Our target is an actin-like ATPase involved in cell morphogenesis, from Aquamicrobium lusatiense, or possibly one domain of it. The site we are looking at is mostly helical, with some adjoining loop, and it mixes charged and hydrophobic side chains.

Here is the target sequence: MMGSIVLFPPARNLRRVRAVAIEALDLDGHRSSRFIRQACRTLFLELTVAFGLPPRIARIEVQAFQDAVQAEMIRQTYCIHETGGSA

And here is the starting binder, an antibody Fv: VH: EVQLQQSGAELVKPGASVKLSCTASGFDITDYLIHWVKQRPEQGLEWIGRINAVDGSTRYDPKFQGKATITADTSSNSAYLQVSSLTSEDTAVYYCARFTFRYNAFDYWGQGTSVTVSS VL: DIQMTQTTSSLSASLGDRVTISCRASQDISSYLNWYQQKPDGTVKLLIYYASNLYSGVPSRFSGSGSGTDYSLTISNLEQEDVATYFCQQRYSSPRTFGGGTKLEIK

This is the structural model for those sequences.
């Protein structure tokens, strides 16, 4: 029996999470939500098509990524703008 | 303390290019968008564009697309503005500014860099 | 592009006066409007964000008001240090645009 595929969790890819969060915050109106959905769709296709993950597992990883993006957006809005912020 | 220190004044010839620097202290540029703003003599402020230093992605006012190039170097905590094919219309003071999503505003500005284009 | 118009390019007032600087957007910007002060030496500082919120450290004699397309900055009890050019700026849509500025001088 082949062992589990070891994948660096996308939600812990801080460069990718922060890049998506900053861009989403910079967009106007409802474009932020659309951009996040598209980033999540892109990630889902990478995980399933390029890395061969089962769709159920890929959905779990994409949800964790989306949650990390939302957490970073909160940090960007409320936590980092003071000297010595919570980063 | 938060500061944006800009490079010194430039006197340049038409047709040349100039590269201006903006070095941040008191914060990490990967946590903020860095914007560039142009002010011609006796005139208002024009937004040029901005950079996300995390991935180097940029957005520009269409008027500056192809004229201005914004880059960043995270190891020196700096952003750069290159203005190409200089003409007299490029004679201006150029500011960098930090954008914060807390206020949706530029909460800190550099001191400005004067660029004079003359033959 | 959203055009930001400050019809008064220059005004002159006396110490202690109350002045109002107007800014009009070419379309509704939903209070995504900031005010900046540029001193004669070129130093730029944020005064007001989101139309009416006073930025930290800004004297309470500054206030902002307005909504939709019409916005105002009011300076009460004018002081010598208020000699500056004042710019409005919209953050509603890209590209971000500024008003033409209003230069305030003391008689």
């Amino acid at each position: 029996m082949m062992g589990s595929i070891v994948l660096f969790p996308p939600a812990r890819n801080l460069r990718r999470v922060r890049a998506v969060a900053i861009e989403a915050l910079d967009l106007d109106g409802h474009r932020s939500s659309r951009f996040i959905r598209q980033a999540c769709r892109t990630l889902f296709l990478e995980l399933t098509v390029a890395f061969g993950l089962p769709p159920r597992i890929a959905r779990i990883e994409v949800q964790a990524f989306q949650d990390a993006v939302q957490a970073e957006m909160i940090r960007q809005t409320y936590c980092i703008h003071e000297t010595g912020g919570s980063a | 303390e938060v500061q944006l220190q800009q490079s010194g004044a430039e006197l340049v010839k038409p047709g040349a290019s100039v590269k201006l620097s903006c070095t941040a202290s008191g914060f990490d540029i990967t946590d903020y968008l860095i914007h560039w703003v142009k002010q011609r003599p006796e005139q208002g402020l024009e937004w040029i564009g901005r950079i996300n230093a995390v991935d180097g992605s940029t957005r520009y006012d269409p008027k500056f697309q192809g004229k201005a190039t914004i880059t960043a170097d995270t190891s020196s905590n700096s952003a750069y503005l290159q203005v190409s094919s200089l003409t007299s219309e490029d004679t201006a003071v150029y500011y960098c500014a930090r954008f914060t999503f807390r206020y949706n505003a530029f909460d800190y500005w550099g001191q400005g860099t004067s660029v004079t284009v003359s033959s | 592009d959203i055009q930001m118009t400050q019809t008064t390019s220059s005004l002159s007032a006396s110490l202690g006066d109350r002045v109002t600087i107007s800014c009009r957007a070419s379309q509704d910007i939903s209070s995504y409007l900031n005010w900046y002060q540029q001193k004669p030496d070129g130093t730029v500082k944020l005064l007001i964000y989101y139309a009416s919120n006073l930025y930290s450290g800004v004297p309470s004699r500054f206030s902002g008001s307005g909504s939709g397309t019409d916005y105002s900055l009011t300076i009460s009890n004018l002081e010598q240090e208020d000699v500056a050019t004042y710019f409005c700026q919209q953050r509603y849509s890209s590209p971000r645009t500024f008003g033409g500025g209003t230069k305030l001088e003391i008689k």

The structures are computed, and every verdict rests on a prediction of the interface, not on a measurement of affinity. Binder residues carry H: or L: for the heavy or light chain, and residues without a prefix belong to the target. Numbering runs sequentially along each chain. We compare each variant with the reference, meaning the best design so far, and keep its changes only if it improves on that design.

We begin with H:T100V, H:F101H and L:R96Y, which together are predicted to be very damaging. In the reference, H:Thr100 hydrogen-bonds to His81, its CDR-H3 neighbour H:Phe101 rests against Leu25 and Asp26, and L:Arg96 forms salt bridges with Asp26 and Asp28. The variant has no reliable bound structure. Losing that positive charge is a plausible cause, but we cannot separate the three changes.

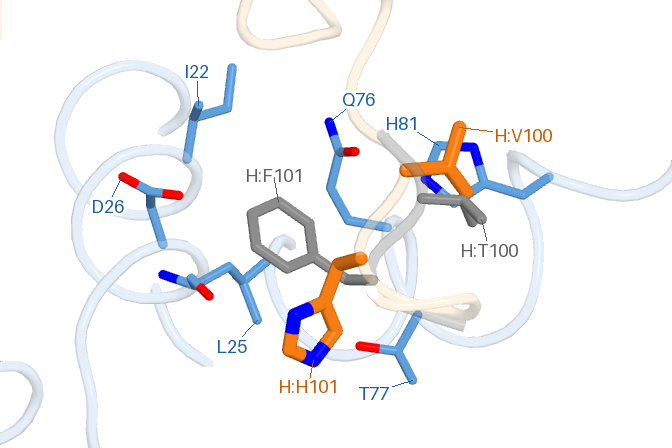
H:F101H and H:T100V near Ile22, Leu25, Asp26 and His81, with old side chains in gray, new ones in orange and target residues in blue. Only one of the repeated predictions is pictured each time, with dashes for its possible hydrogen bonds; the discussion ignores those that don't recur across predictions.

H:L33W, in CDR-H1, is predicted to be severely harmful. The leucine lies against Ile22 and Asp26, and with tryptophan the antibody cannot be placed with confidence. Perhaps the indole needs more room than this spot offers.

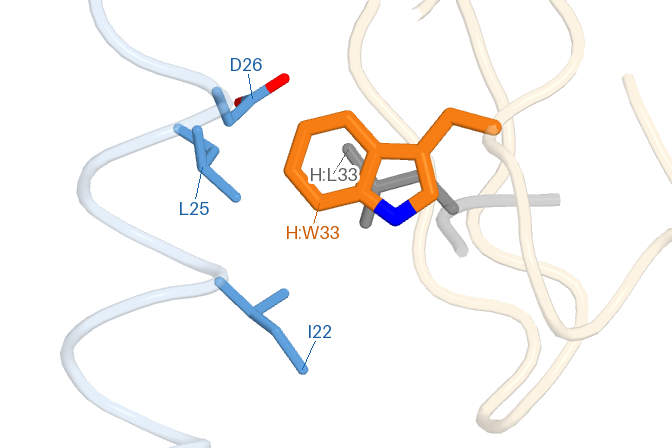
H:L33W beside Ile22, Leu25 and Asp26.

In CDR-L3, the combination of L:Y92F, L:S93D and L:S94A is predicted to be tolerated, with no real gain. The backbone hydrogen bond from L:Ser94 to Asp28 goes, and L:Asp93 brings a like charge near that same aspartate. Elsewhere, H:Asn52 gains a hydrogen bond to the Ala19 backbone and H:Phe101 reaches Ile22, which may compensate.

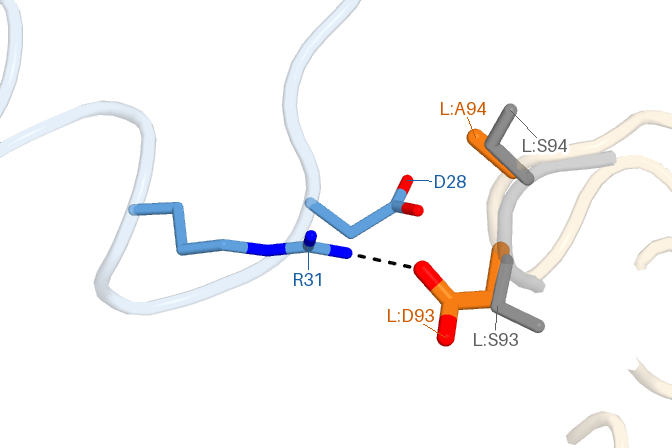
L:S93D and L:S94A with the target's Asp28 and Arg31.

For H:F101W, the prediction is very damaging. The phenyl ring sits on Leu25 and Asp26, while the larger ring yields no trustworthy complex. Being aromatic is apparently not enough here.

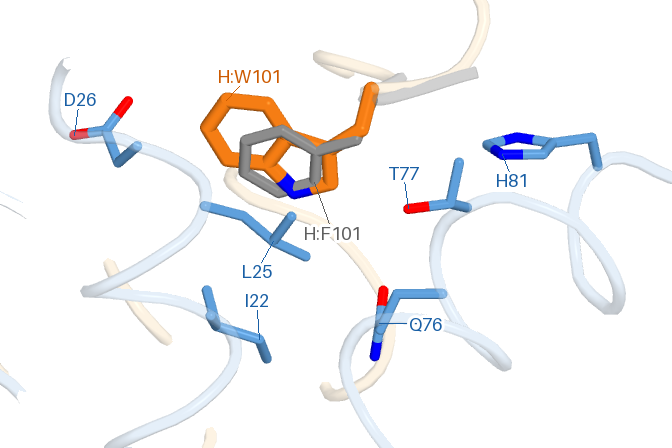
H:F101W among Ile22, Leu25, Asp26 and Gln76.

Next come H:Y32H, H:R59G and H:F101Y, jointly predicted to be highly harmful. H:Tyr32 normally touches Ile80 and His81 and hydrogen-bonds to the Ile80 backbone, while H:Arg59 pairs with Glu23. The variant replaces both and adds a hydroxyl to the ring facing Leu25. With no dependable structure, any of these could be responsible.

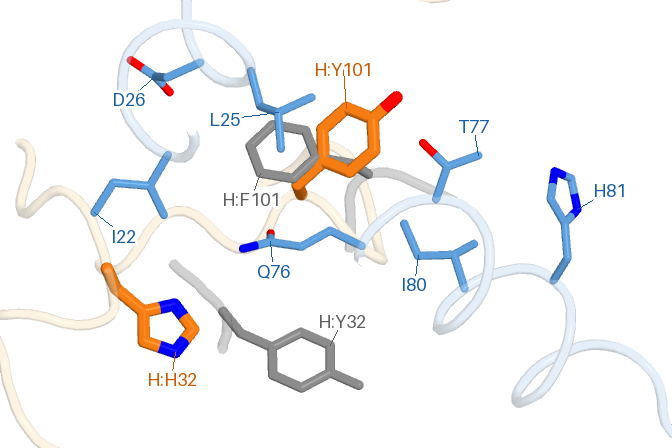
H:F101Y and H:Y32H with Leu25, Asp26, Ile80 and His81.

L:R91Q alone is predicted to be strongly damaging. This CDR-L3 arginine forms a salt bridge with Asp26, and with neutral glutamine no convincing binding arrangement emerges. That suggests positive charge matters near this acidic patch.

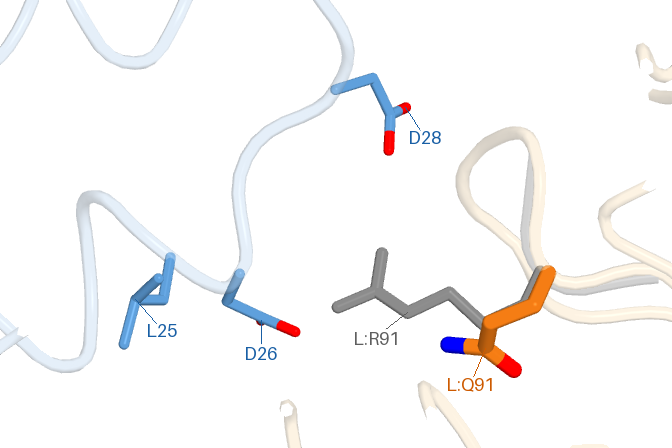
L:R91Q laid onto the reference pose, near Leu25, Asp26 and Asp28.

Over in CDR-H2, H:D55T is predicted to be advantageous. The aspartate rests on Ala19, whereas threonine only grazes Ala19 and Glu23. The antibody shifts, so that H:Asn52 hydrogen-bonds to Glu23 and the Ala19 backbone, and H:Ser57 also bonds to Glu23. Meanwhile H:Thr30 loses its hydrogen bond to Arg18, and H:Asp31 leaves both its partner Arg75 and the like-charged Glu72. Removing a negative charge may let the loop settle beside Glu23. This variant becomes our reference.

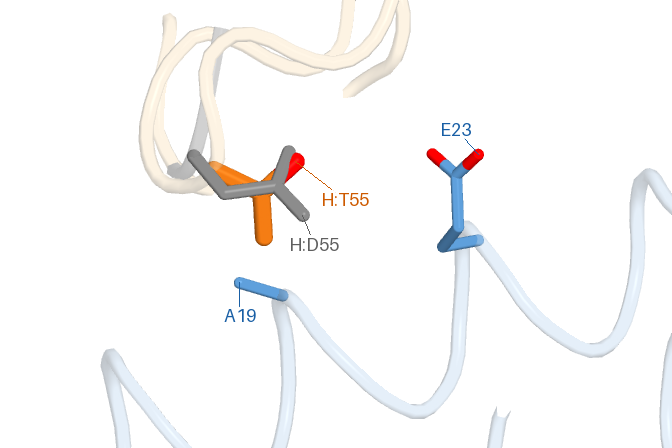
H:D55T near Ala19 and Glu23, with the old binder laid onto the new pose.

H:D28T is predicted to be harmless, though no improvement. In the current reference, this CDR-H1 aspartate makes a salt bridge with Arg15, while threonine has no lasting contact. L:Asn53 picks up a hydrogen bond to His81, so the bridge may be either dispensable or offset.

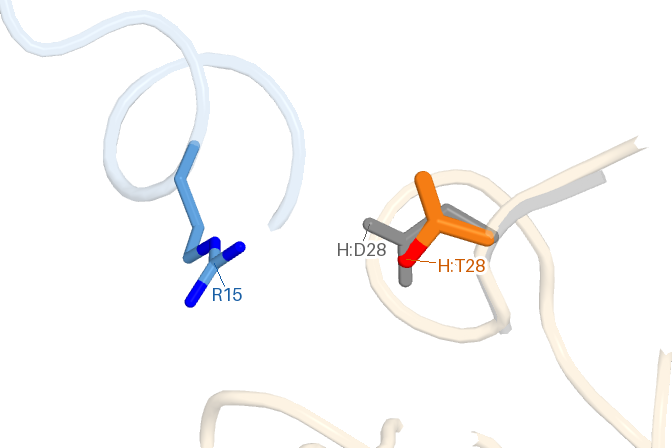
H:D28T and the target's Arg15.

The prediction for L:S56V, in CDR-L2, is neutral. Serine has no stable partner and valine leans on His81, so an added contact need not bring a benefit.

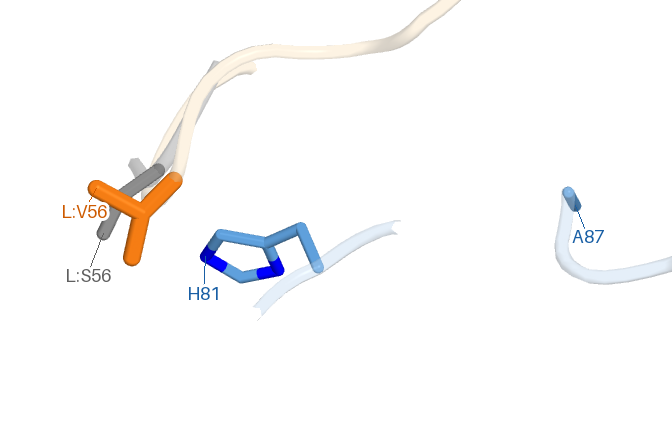
L:S56V with His81 and Ala87.

H:L33M is predicted to be harmful. Methionine keeps leucine's contacts with Ile22 and Asp26 and extends to Glu23. The shorter, branched leucine may simply fit better, with less flexibility to give up.

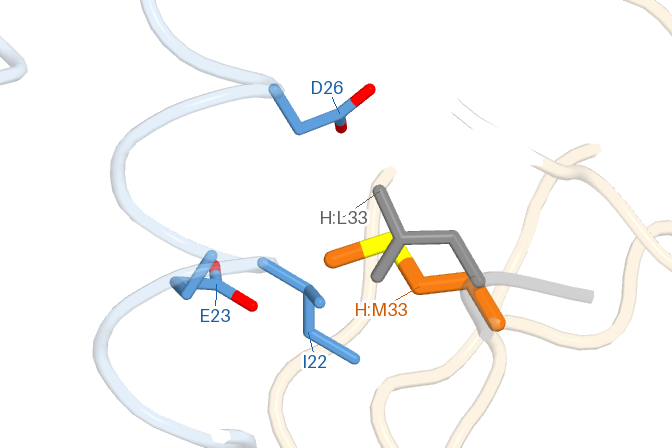
H:L33M beside Ile22, Glu23 and Asp26.

Now take H:T55F, predicted to be highly advantageous. Where threonine only brushes the surface, phenylalanine settles against Ala19, Val20 and Phe35. The likely reason is that the ring buries a hydrophobic patch that neither aspartate nor threonine can cover. We carry H:Phe55 forward in the new reference.

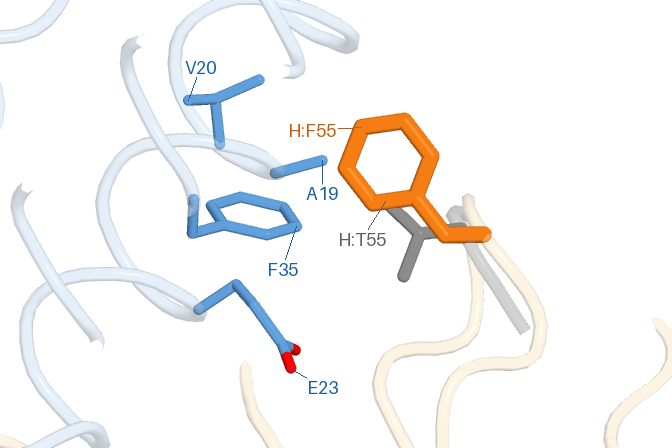
H:T55F with Ala19, Val20, Glu23 and Phe35.

L:R91K is predicted to be tolerated, leaving the reference unchanged. The salt bridge to Asp26 disappears, and lysine finds no consistent contact. Recall how badly glutamine fares here: positive charge in the neighbourhood may matter more than that particular bridge.

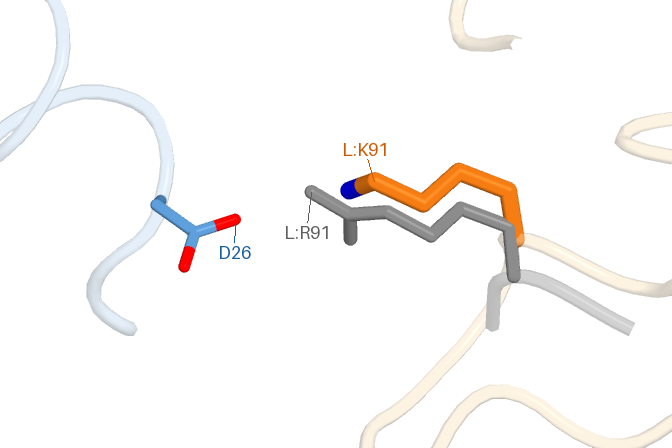
L:R91K and the target's Asp26.

Together, H:L33R, H:N52D and L:L54A are predicted to be severely damaging. There is no credible complex to inspect, so we reason from the reference. Arginine would put a charge against Ile22, and aspartate would face Glu23 without asparagine's hydrogen-bond donor. L:Leu54 makes no sustained target contact, but we cannot rule out a contribution from it.

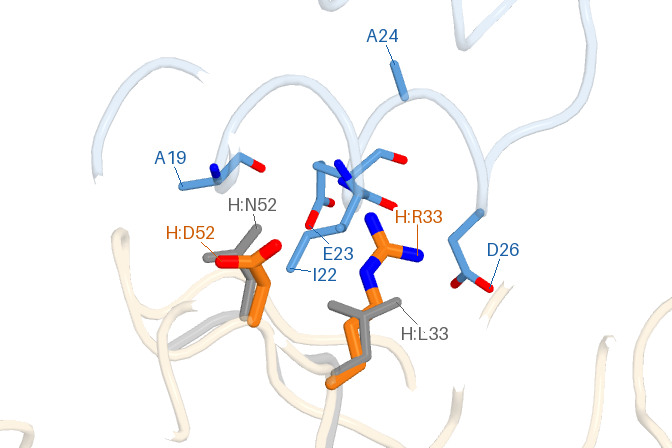
H:L33R and H:N52D laid onto the reference pose, near Ala19, Ile22, Glu23 and Asp26.

H:L33M returns, now alongside H:Phe55, and is again predicted to be harmful. As before, it adds Glu23 to its contacts with Ile22 and Asp26. Those contacts do not explain the decline, but the preference for leucine holds in both backgrounds.

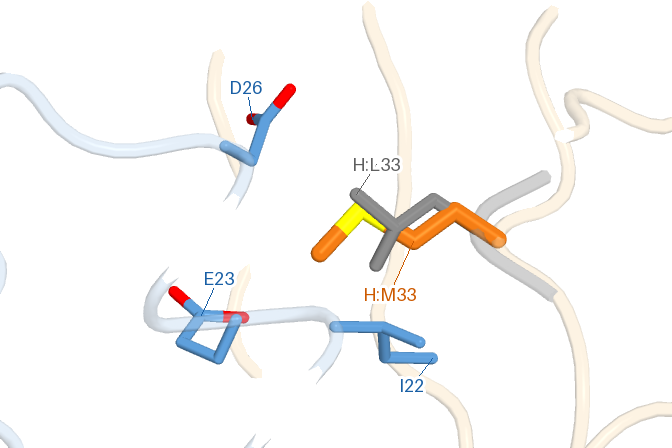
H:L33M with Ile22, Glu23 and Asp26.

The variant with H:S57N, H:R102I and L:N53Y is predicted to be damaging. H:Asn57 touches Glu23 but lacks serine's hydrogen bond. H:Ile102 keeps the backbone pairing with Gln76 and meets Cys79, but loses arginine's bond to the Tyr78 backbone. L:Tyr53 gains a hydrogen bond to the Gly84 backbone. The losses may outweigh the gains, though no single change can be blamed.

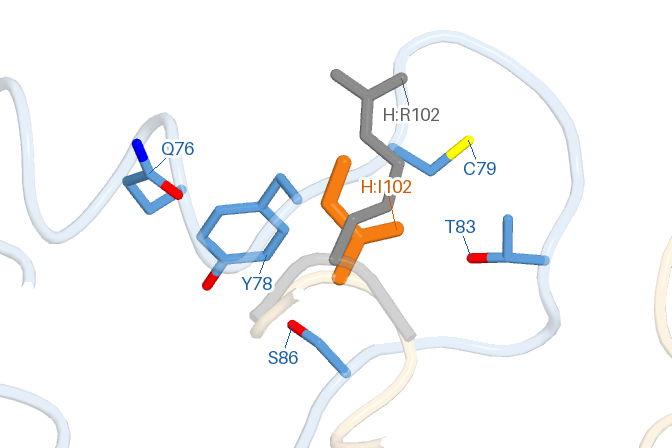
H:R102I near Gln76, Tyr78 and Cys79.

For H:T30A, the prediction is harmless, and the reference stands. Threonine and alanine both lie against Arg15, so the hydroxyl seems to add little in this pose.

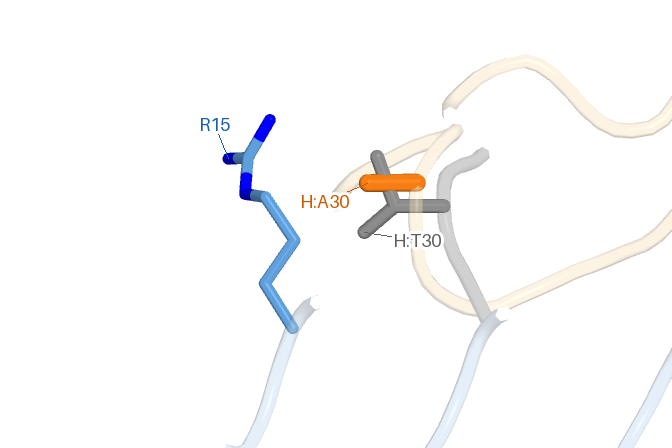
H:T30A beside Arg15.

H:D28T, H:V54F and H:T100V, taken together, are predicted to be helpful. H:Phe54 keeps valine's contacts with Arg15 and Ala19 and adds Arg16. H:Thr28 gives up the salt bridge to Arg15, and neither H:Thr100 nor H:Val100 holds a steady contact. As the antibody shifts, H:Thr30 hydrogen-bonds to Arg15, H:Asp31 trades its salt bridge with Arg18 for a backbone hydrogen bond, and L:Arg96 loses its bridge to Asp26. The new ring is a tempting explanation, since H:D28T alone is neutral in an earlier background, but no variant isolates it. All three changes stay.

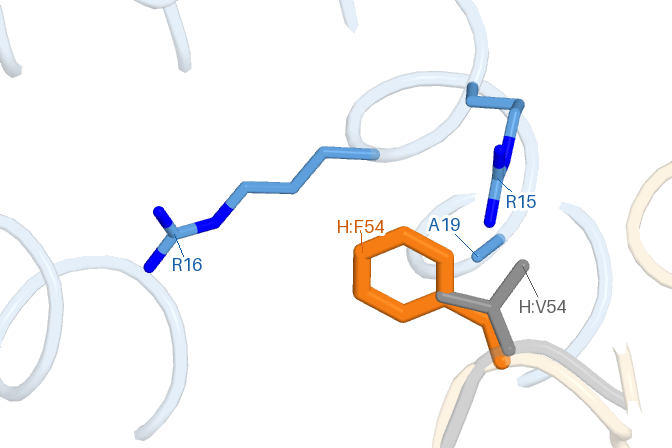
H:V54F with Arg15, Arg16 and Ala19.

That gives us the best design overall, predicted to be far better than the start: VH: EVQLQQSGAELVKPGASVKLSCTASGFTITDYLIHWVKQRPEQGLEWIGRINAFFGSTRYDPKFQGKATITADTSSNSAYLQVSSLTSEDTAVYYCARFVFRYNAFDYWGQGTSVTVSS VL: DIQMTQTTSSLSASLGDRVTISCRASQDISSYLNWYQQKPDGTVKLLIYYASNLYSGVPSRFSGSGSGTDYSLTISNLEQEDVATYFCQQRYSSPRTFGGGTKLEIK

It carries H:D28T, H:V54F, H:D55F and H:T100V, and its interface is modelled with confidence.

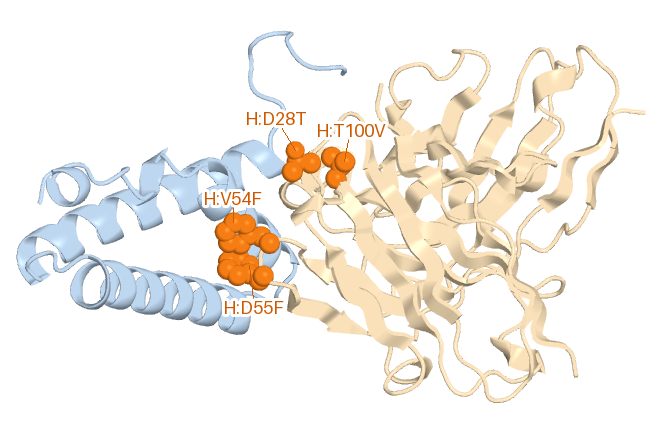
The whole final complex, with the target in pale blue, the binder in pale orange and side chains that differ from the start as orange spheres.

So what does this target want? The predictions favor hydrophobic cover from CDR-H2, most clearly H:Phe55 over Ala19, Val20 and Phe35, and less certainly H:Phe54 against Arg15 and Arg16. Around Glu23, they favor the neutral hydrogen-bond donors H:Asn52 and H:Ser57. They also favor positive charge near the acids, with H:Arg50 bridging Glu23 and Asp26, and either L:Arg91 or a lysine in its place. H:Leu33 and H:Phe101 supply the packing around Ile22 and Asp26, while H:Arg102 holds the backbone at Gln76 and Tyr78.

On this evidence, avoid longer or bulkier side chains in place of H:Leu33, a larger ring in place of H:Phe101, acidic residues facing Glu23, and loss of the charge on L:Arg91.